The target is a peptidyl-prolyl cis-trans isomerase from Actinomycetota.

Target sequence: MEAVSATSGQKPEIEFPDGPPPADLVITDLVVGDGAEAVPGGTVEVHYVGVEFDTGDEFDSSWGRGESIEFPLRGLIQGWQDGIPGMRVGGRRQLVIPPEQAYGPAGGGHRLSGKTLIFVIDLLATR

Starting nanobody, numbered sequentially rather than by an antibody scheme: QVQLQESGGGLVQAGGSLRLSCAASGNTFGLADMGWYRQAPGKEREFVAAIFPGGSTDYADSVKGRFTISRDNAKNTVYLQMNSLKPEDTAVYYCASFGGKYWGQGTQVTVSS

A model of the two together, with the target as the first chain:
Amino acid sequence: MEAVSATSGQKPEIEFPDGPPPADLVITDLVVGDGAEAVPGGTVEVHYVGVEFDTGDEFDSSWGRGESIEFPLRGLIQGWQDGIPGMRVGGRRQLVIPPEQAYGPAGGGHRLSGKTLIFVIDLLATR
Amino acid sequence: QVQLQESGGGLVQAGGSLRLSCAASGNTFGLADMGWYRQAPGKEREFVAAIFPGGSTDYADSVKGRFTISRDNAKNTVYLQMNSLKPEDTAVYYCASFGGKYWGQGTQVTVSS
């Protein structure tokens, strides 16, 4: 039984840092996995939850349907492309992503434009 | 490199239903929200509906309760079920990803009175 798998079946509760959003991508391993390593340009199978930094409001999650999602990294927002490589299967990683690596600056037409986002990502598989 | 292809448009009587589909190719379908926008003659393009990969949805007030967006991640396809159609829903409907960074060519929906 792997220690990571004992905790990876539950949707995380996200703790918000005090103060203003960081200027740059912040990567924090909450659980370090022992499996295959995600590489730049690879494909990942994940559970995740995404919230807005300022409000804590959840804007999307895979946990609600209980089904993991497979993503090619090249199709994801820049913060995921920069923040997921090096993560290992069985791990849980938090990303705090500034707008320029997410949905762009304010006024861009996307409802998340100008927002700093927090994701917590469980890596279930990678290839 | 992203290609979005809409289908399912057509002519329908008021009160009727249509189902639009948008097939995505390339590597854009990932964490992108996928959505539908529409443009009626003489009007600006307006938001209709969006769906995130995890299933979270958002709708314009004018279509809430009548339109339902869904996605099939395995098929890289997003759908718009349009019920209780009104003449004011007449427009070209565009599939889009990333809130309009990538667009399809559009499909015409015409609702006759």
């Amino acid at each position: 039984m792997e220690a990571v798998s004992a905790t990876s079946g539950q949707k995380p509760e996200i703790e918000f840092p005090d103060g203003p959003p960081p200027a740059d991508l912040v990567i924090t391993d909450l659980v370090v996995g022992d499996g295959a390593e995600a590489v730049p340009g690879g494909t990942v199978e994940v559970h995740y939850v995404g919230v807005e930094f300022d409000t804590g409001d959840e804007f999307d999650s895979s946990w609600g349907r209980g089904e993991s999602i497979e993503f090619p990294l090249r199709g994801l927002i820049q913060g995921w492309q920069d923040g997921i490589p090096g993560m290992r299967v069985g791990g849980r990683r938090q990303l705090v992503i500034p707008p320029e690596q997410a949905y762009g600056p304010a006024g861009g037409g996307h409802r998340l434009s100008g927002k700093t986002l927090i994701f917590v990502i469980d890596l279930l598989a990678t290839r | 490199q992203v290609q979005l292809q809409e289908s399912g448009g057509g002519l329908v009587q008021a009160g009727g239903s249509l189902r639009l589909s948008c097939a995505a190719s390339g590597n854009t379908f990932g964490l992108a929200d996928m959505g539908w926008y529409r443009q009626a003659p003489g009007k600006e393009r307006e938001f209709v509906a969006a769906i995130f990969p995890g299933g979270s949805t958002d709708y314009a007030d004018s279509v809430k309760g009548r339109f339902t967006i869904s996605r099939d991640n395995a098929k890289n396809t997003v759908y718009l079920q349009m019920n209780s159609l009104k003449p004011e829903d007449t427009a070209v409907y565009y599939c889009a990803s990333f809130g309009g960074k990538y667009w399809g060519q559009g499909t015409q929906v015409t609702v006759s009175s």

All structures and effects described here come from computer modelling and are plausible predictions, untested by experiment.

The first candidate makes the binder substitutions D33Q, P53K and S56Y. In the starting design, D33 hydrogen-bonds to target H110, P53 rests on target F71, and S56 hydrogen-bonds to target D60 and the F59 backbone. With the starting design as the baseline, these substitutions sharply lower predicted affinity. The model cannot place the binder reliably, so no new contacts can be read. Putting a charge beside an aromatic ring and replacing a small hydrogen-bonding residue may both be costly.

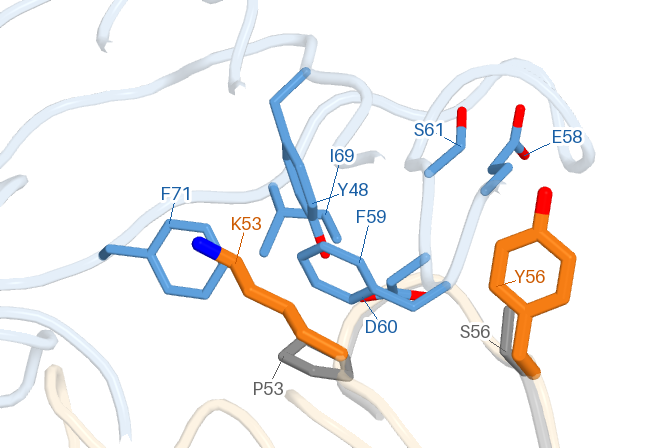
S56Y and P53K laid onto the starting pose near target F59, D60 and F71, with old side chains gray, new ones orange and target residues blue. Only one of the repeated predictions is pictured each time, with dashes for its possible hydrogen bonds; some don't hold up in repeat predictions, and the text doesn't count them.

Next come N27L, G30S and G54L. Binder N27 and G30, in CDR1, only graze the target around G75, while G54, in CDR2, hydrogen-bonds through its backbone to target Y48 and D60. Here predicted binding suffers, and no dependable pose emerges. A glycine held so close to the target may have little room for a leucine side chain.

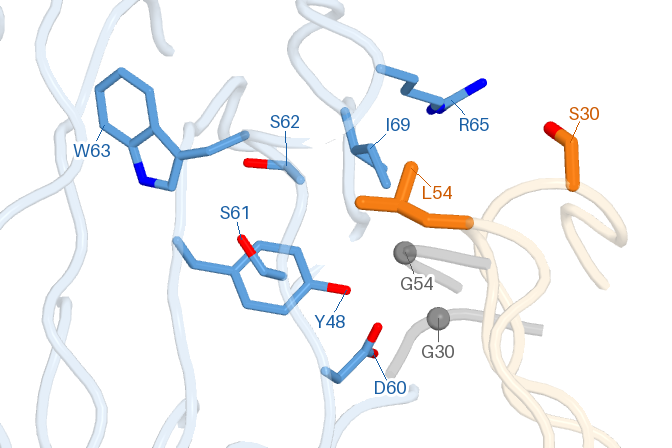
G54L and G30S, with target Y48, D60, S61 and R65.

D33E, P53V and G54Y alter the binder residues that meet target H110, F71 and the Y48/D60 pair, respectively. When they are modelled, the complex is destabilized. Its geometry is uncertain, but crowding at position 54 is again a possible cause.

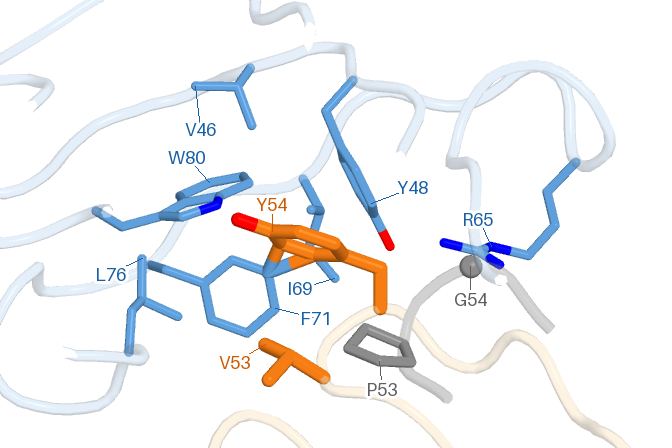
G54Y and P53V, with target Y48, I69, F71 and L76.

Another candidate combines P53D, G55K and F98T. Binder P53 lies on target F71, G55 brushes target D60, and F98, in CDR3, leans on target I77 and Y103. Relative to the baseline, the set lowers predicted affinity and leaves the pose unresolved. Two nonpolar contact residues have become polar, which probably suits those surfaces poorly.

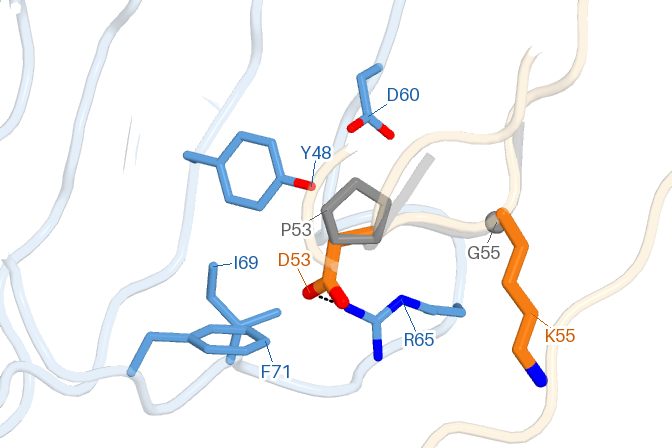
P53D and G55K, with target Y48, D60 and F71.

F52Y, G54Y and D58N all fall in CDR2. Binder F52 sits against target F59, D60, R111 and L112, G54 makes its backbone hydrogen bonds, and binder D58 forms a salt bridge with target R111. For this combination, computed binding suffers, with no trustworthy placement. Neutralizing binder D58 rules out the salt bridge, and the tyrosine at 54 may also clash.

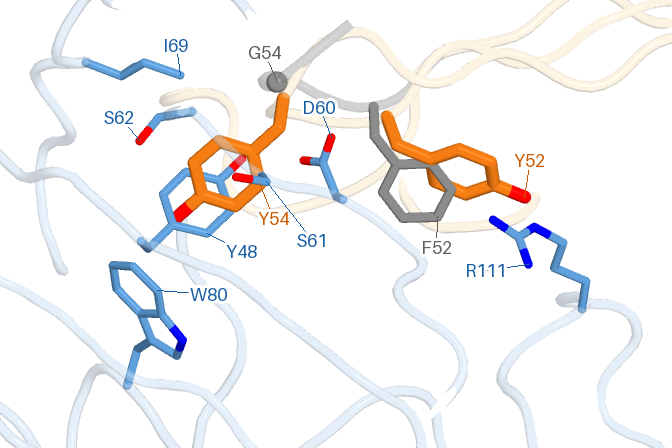
G54Y and F52Y laid onto the starting pose, with target Y48, D60, S61 and R111.

Now consider F29Y, P53L and F98L. Binder F29 has no lasting contact, P53 touches only target F71, and F98 meets target I77 and Y103. When these substitutions are modelled, the complex is greatly stabilized, and all three pass into a new baseline.

The pose shifts. L53 reaches into a hydrophobic pocket formed by target Y48, I69, F71, L76 and W80. Y29 settles against target P72, R74 and G75, and L98 retains Y103. Binder A32 gains packing on target F71 and a backbone-to-backbone hydrogen bond with target G75. Binder L31 loses its packing on target F71, while D33 leaves target H110 and ends up near the like-charged target D60. Filling the pocket with leucine is the likeliest source of the gain, although no substitution is tested alone.

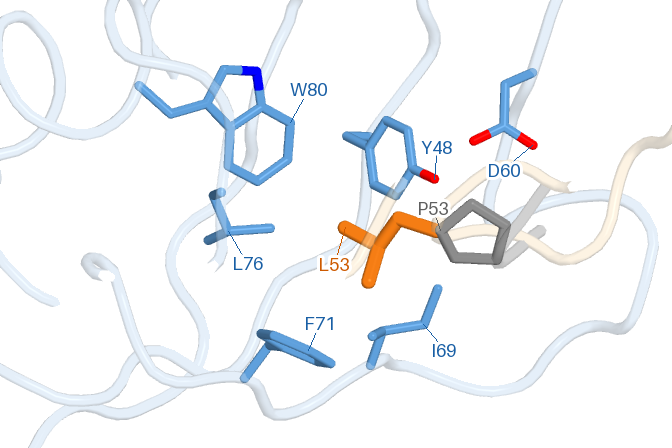
P53L, with target Y48, I69, F71, L76 and W80.

On this baseline, the next substitutions are D33Q, L53N and G54R. Binder D33 hydrogen-bonds to target Y103, L53 occupies the pocket, and the G54 backbone bonds to target Y48, D60 and R65. Together they greatly lower predicted affinity, and the model finds no reliable pose. Asparagine is probably too polar for the pocket, and arginine too large for position 54.

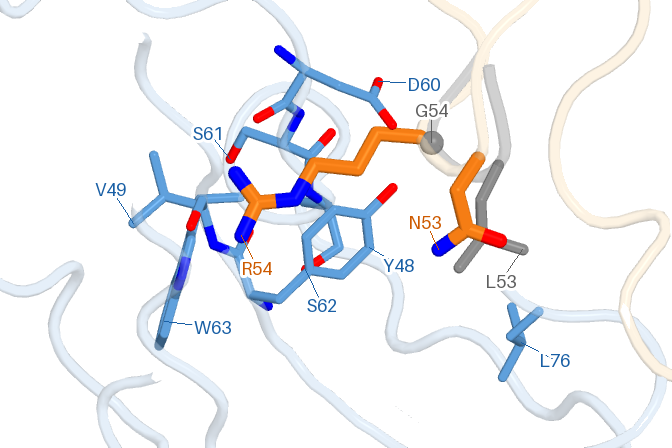
G54R and L53N laid onto the baseline pose, with target Y48, D60, S61 and L76.

D33Y, L53I and L98F replace the pocket leucine and two binder residues that pack on target Y103. Predicted binding suffers badly. Y33 still touches Y103 but makes no hydrogen bond, and F98 finds no steady partner. I53 keeps target Y48, I69 and F71 but misses L76 and W80, and the backbone hydrogen bonds of binder A32 and S56 disappear. Isoleucine branches closer to the backbone than leucine, so shape may matter here as well as hydrophobicity.

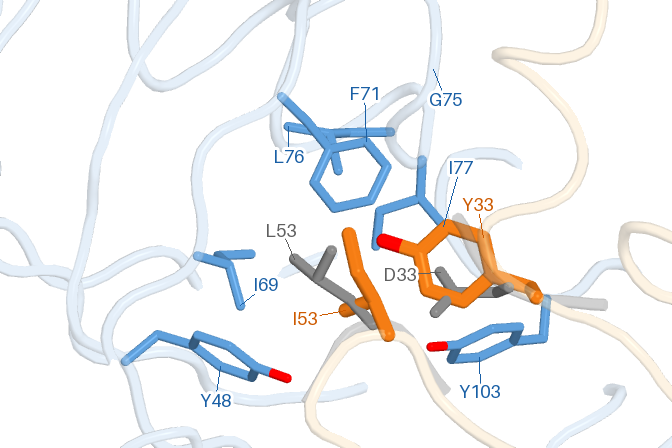
L53I and D33Y, with target Y48, F71, L76 and Y103.

With Y29H, G54K and S56N, the changes fall on the binder's contact with target P72, R74 and G75, on the closely held glycine, and on the serine bonded to target D60. In the model, the complex is strongly destabilized and has no well-defined arrangement. A long side chain at 54 is again a suspect.

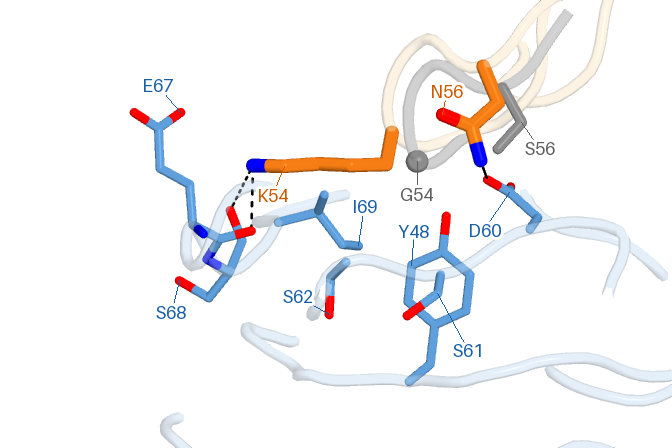
G54K and S56N, with target Y48, D60, S61 and I69.

Y29F and L53P restore two starting residues, and S56G accompanies them. The outgoing side chains contact the target's P72 region, pocket and D60, respectively. Against the baseline, predicted affinity falls steeply. The pose moves, P53 touches only target F71, F29 loses its hold, and G56 keeps just a backbone bond to target D60. Binder A32 gives up its contacts, and D33 returns to target H110. This resemblance to the starting interface suggests that L53, perhaps helped by Y29, holds the shifted pose.

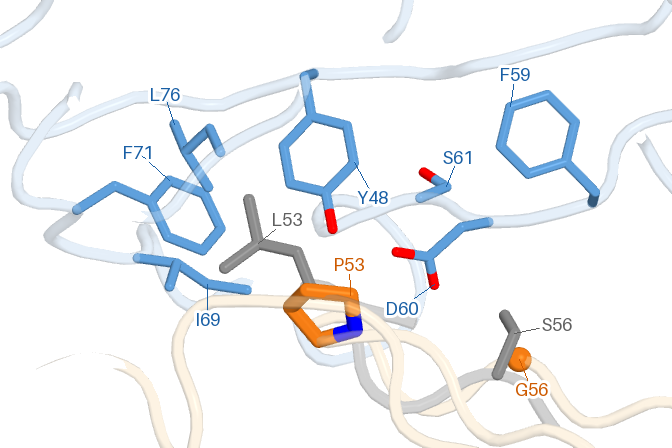
L53P and S56G, with target Y48, D60, F71 and L76.

The following candidate carries L31S, G54Y and G99F. Binder L31 lightly touches target F71 and G75, G54 bonds to target Y48, D60 and R65, and G99 skims target A102, Y103 and G104. Computed binding suffers severely, without a credible pose. Either glycine site may be too cramped for an aromatic ring.

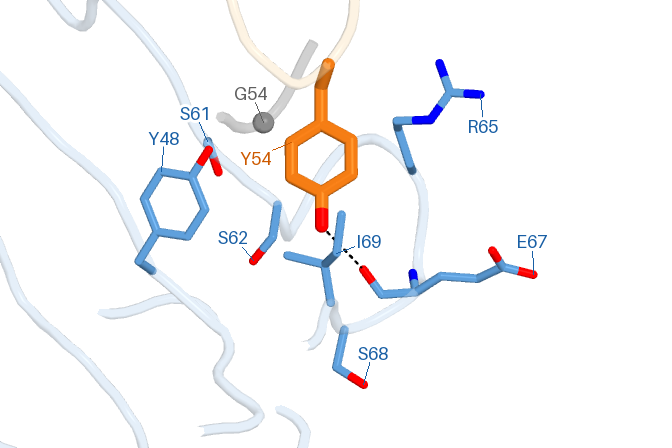
G54Y, with target Y48, S61, R65 and I69.

Y29F, L31V and G54A change the ring lying by target P72, the light contact with target F71 and G75, and the backbone-bonded glycine. When they are modelled, the stability of the complex is essentially unaffected, so the baseline stays. F29 packs as the tyrosine did, which suggests that the hydroxyl is dispensable, and V31 remains peripheral. A54 preserves the backbone bonds and touches target Y48 and S61. A methyl group seems to fit where larger groups may not.

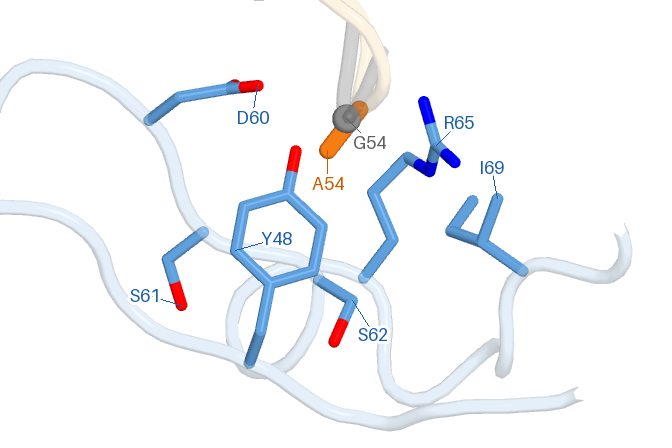
G54A, with target Y48, D60, S61 and R65.

Next are S56R, G99S and K101D. Binder S56 hydrogen-bonds to target D60, G99 grazes the target loop around Y103, and K101 has no persistent contact. Compared with the baseline, this set raises predicted affinity, and all three substitutions are carried forward. R56 trades the serine's hydrogen bonds for packing along target E58, F59 and D60 and a salt bridge with E58. The binder's L53 backbone also gains a bond to target D60. S99 still only grazes the target, and D101 stays clear. A positive charge plausibly suits this acidic strip, but its share of the gain is not isolated.

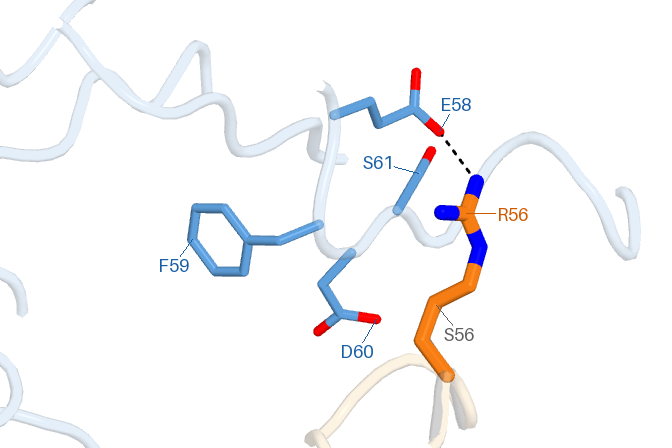
S56R, with target E58, F59, D60 and S61.

D33G, D58L and L98I affect the binder's hydrogen bond to target Y103, its salt bridge with target R111, and its packing on Y103. Predicted binding suffers heavily, and the binder cannot be placed with confidence. Losing two polar anchors at once is a reasonable explanation.

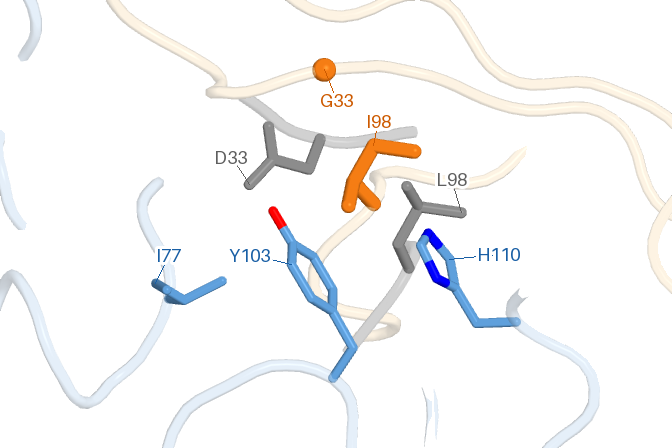
L98I and D33G, with target I77, Y103 and H110.

Now take L31I, R56G and G100L. Binder L31 is at the edge of the interface, R56 pairs with target E58, and G100 has no steady partner. When these are modelled, the complex is destabilized. I31 and L100 add no real contact, and G56 offers only a backbone bond to target D60. Binder L53 slips from target L76 and W80, and binder D58 exchanges its salt bridge for a hydrogen bond to the target R111 backbone. A flexible glycine at 56 may loosen CDR2.

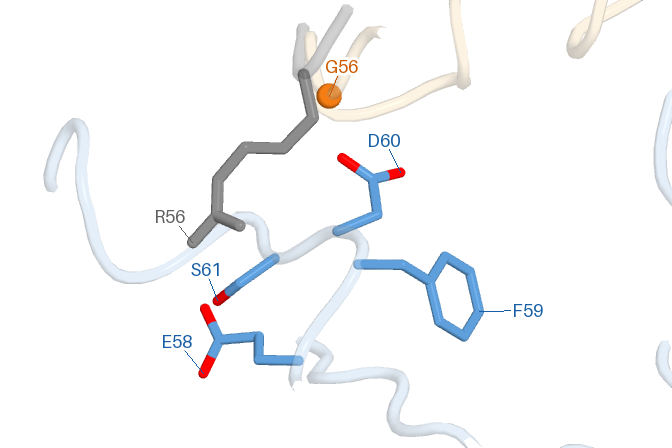
R56G, with target E58, F59, D60 and S61.

L31I, G54A and R56S revisit the light contact with target F71 and G75, the glycine beside target Y48, and the salt bridge with target E58. This combination keeps predicted affinity near baseline and is not adopted. I31 stays marginal, S56 restores hydrogen bonds to target D60, and A54 keeps its backbone bonds while packing on target Y48, S61, S62 and I69. These contacts may offset the lost salt bridge, or arginine may contribute less than it appeared to.

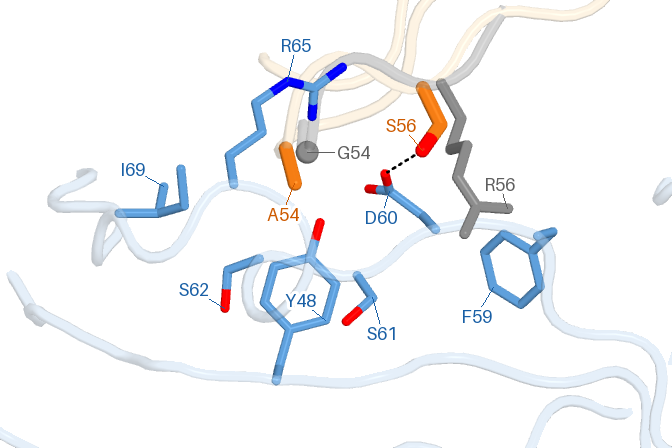
G54A and R56S, with target Y48, F59, D60 and I69.

The best design overall carries F29Y, P53L, S56R, F98L, G99S and K101D. It is predicted to bind far better than the start, with a confidently modelled interface.

Final sequence: QVQLQESGGGLVQAGGSLRLSCAASGNTYGLADMGWYRQAPGKEREFVAAIFLGGRTDYADSVKGRFTISRDNAKNTVYLQMNSLKPEDTAVYYCASLSGDYWGQGTQVTVSS

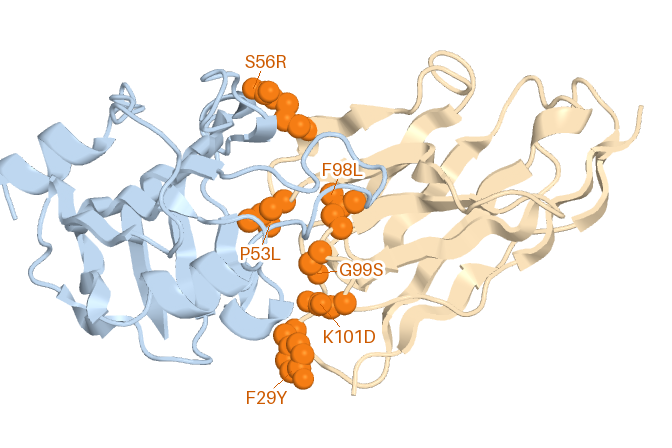
The whole final complex, with the target pale blue, the binder pale orange and side chains that differ from the start as orange spheres.

For this target, the predictions favor an interface centered on CDR2. Leucine at binder position 53 fills the pocket of target Y48, I69, F71, L76 and W80. Position 54 should be glycine or alanine, with its backbone bonded to target Y48, D60 and R65. At 56, arginine can pair with target E58 or serine can bond to target D60. Binder F52 packs against the target's F59 and L112 region, and binder D58 pairs with target R111.

Around this core, the models favor tyrosine or phenylalanine at binder position 29 against target P72 and R74, A32 against target F71 and G75, and D33 and L98 against target Y103. Framework F47 adds packing on target G109 and H110, while position 31 tolerates valine or isoleucine. The choices to avoid, all inferred from combined substitutions, are bulky residues at 54, glycine at 56, polar residues, proline or early-branching side chains at 53, and loss of the aspartates at binder positions 33 and 58.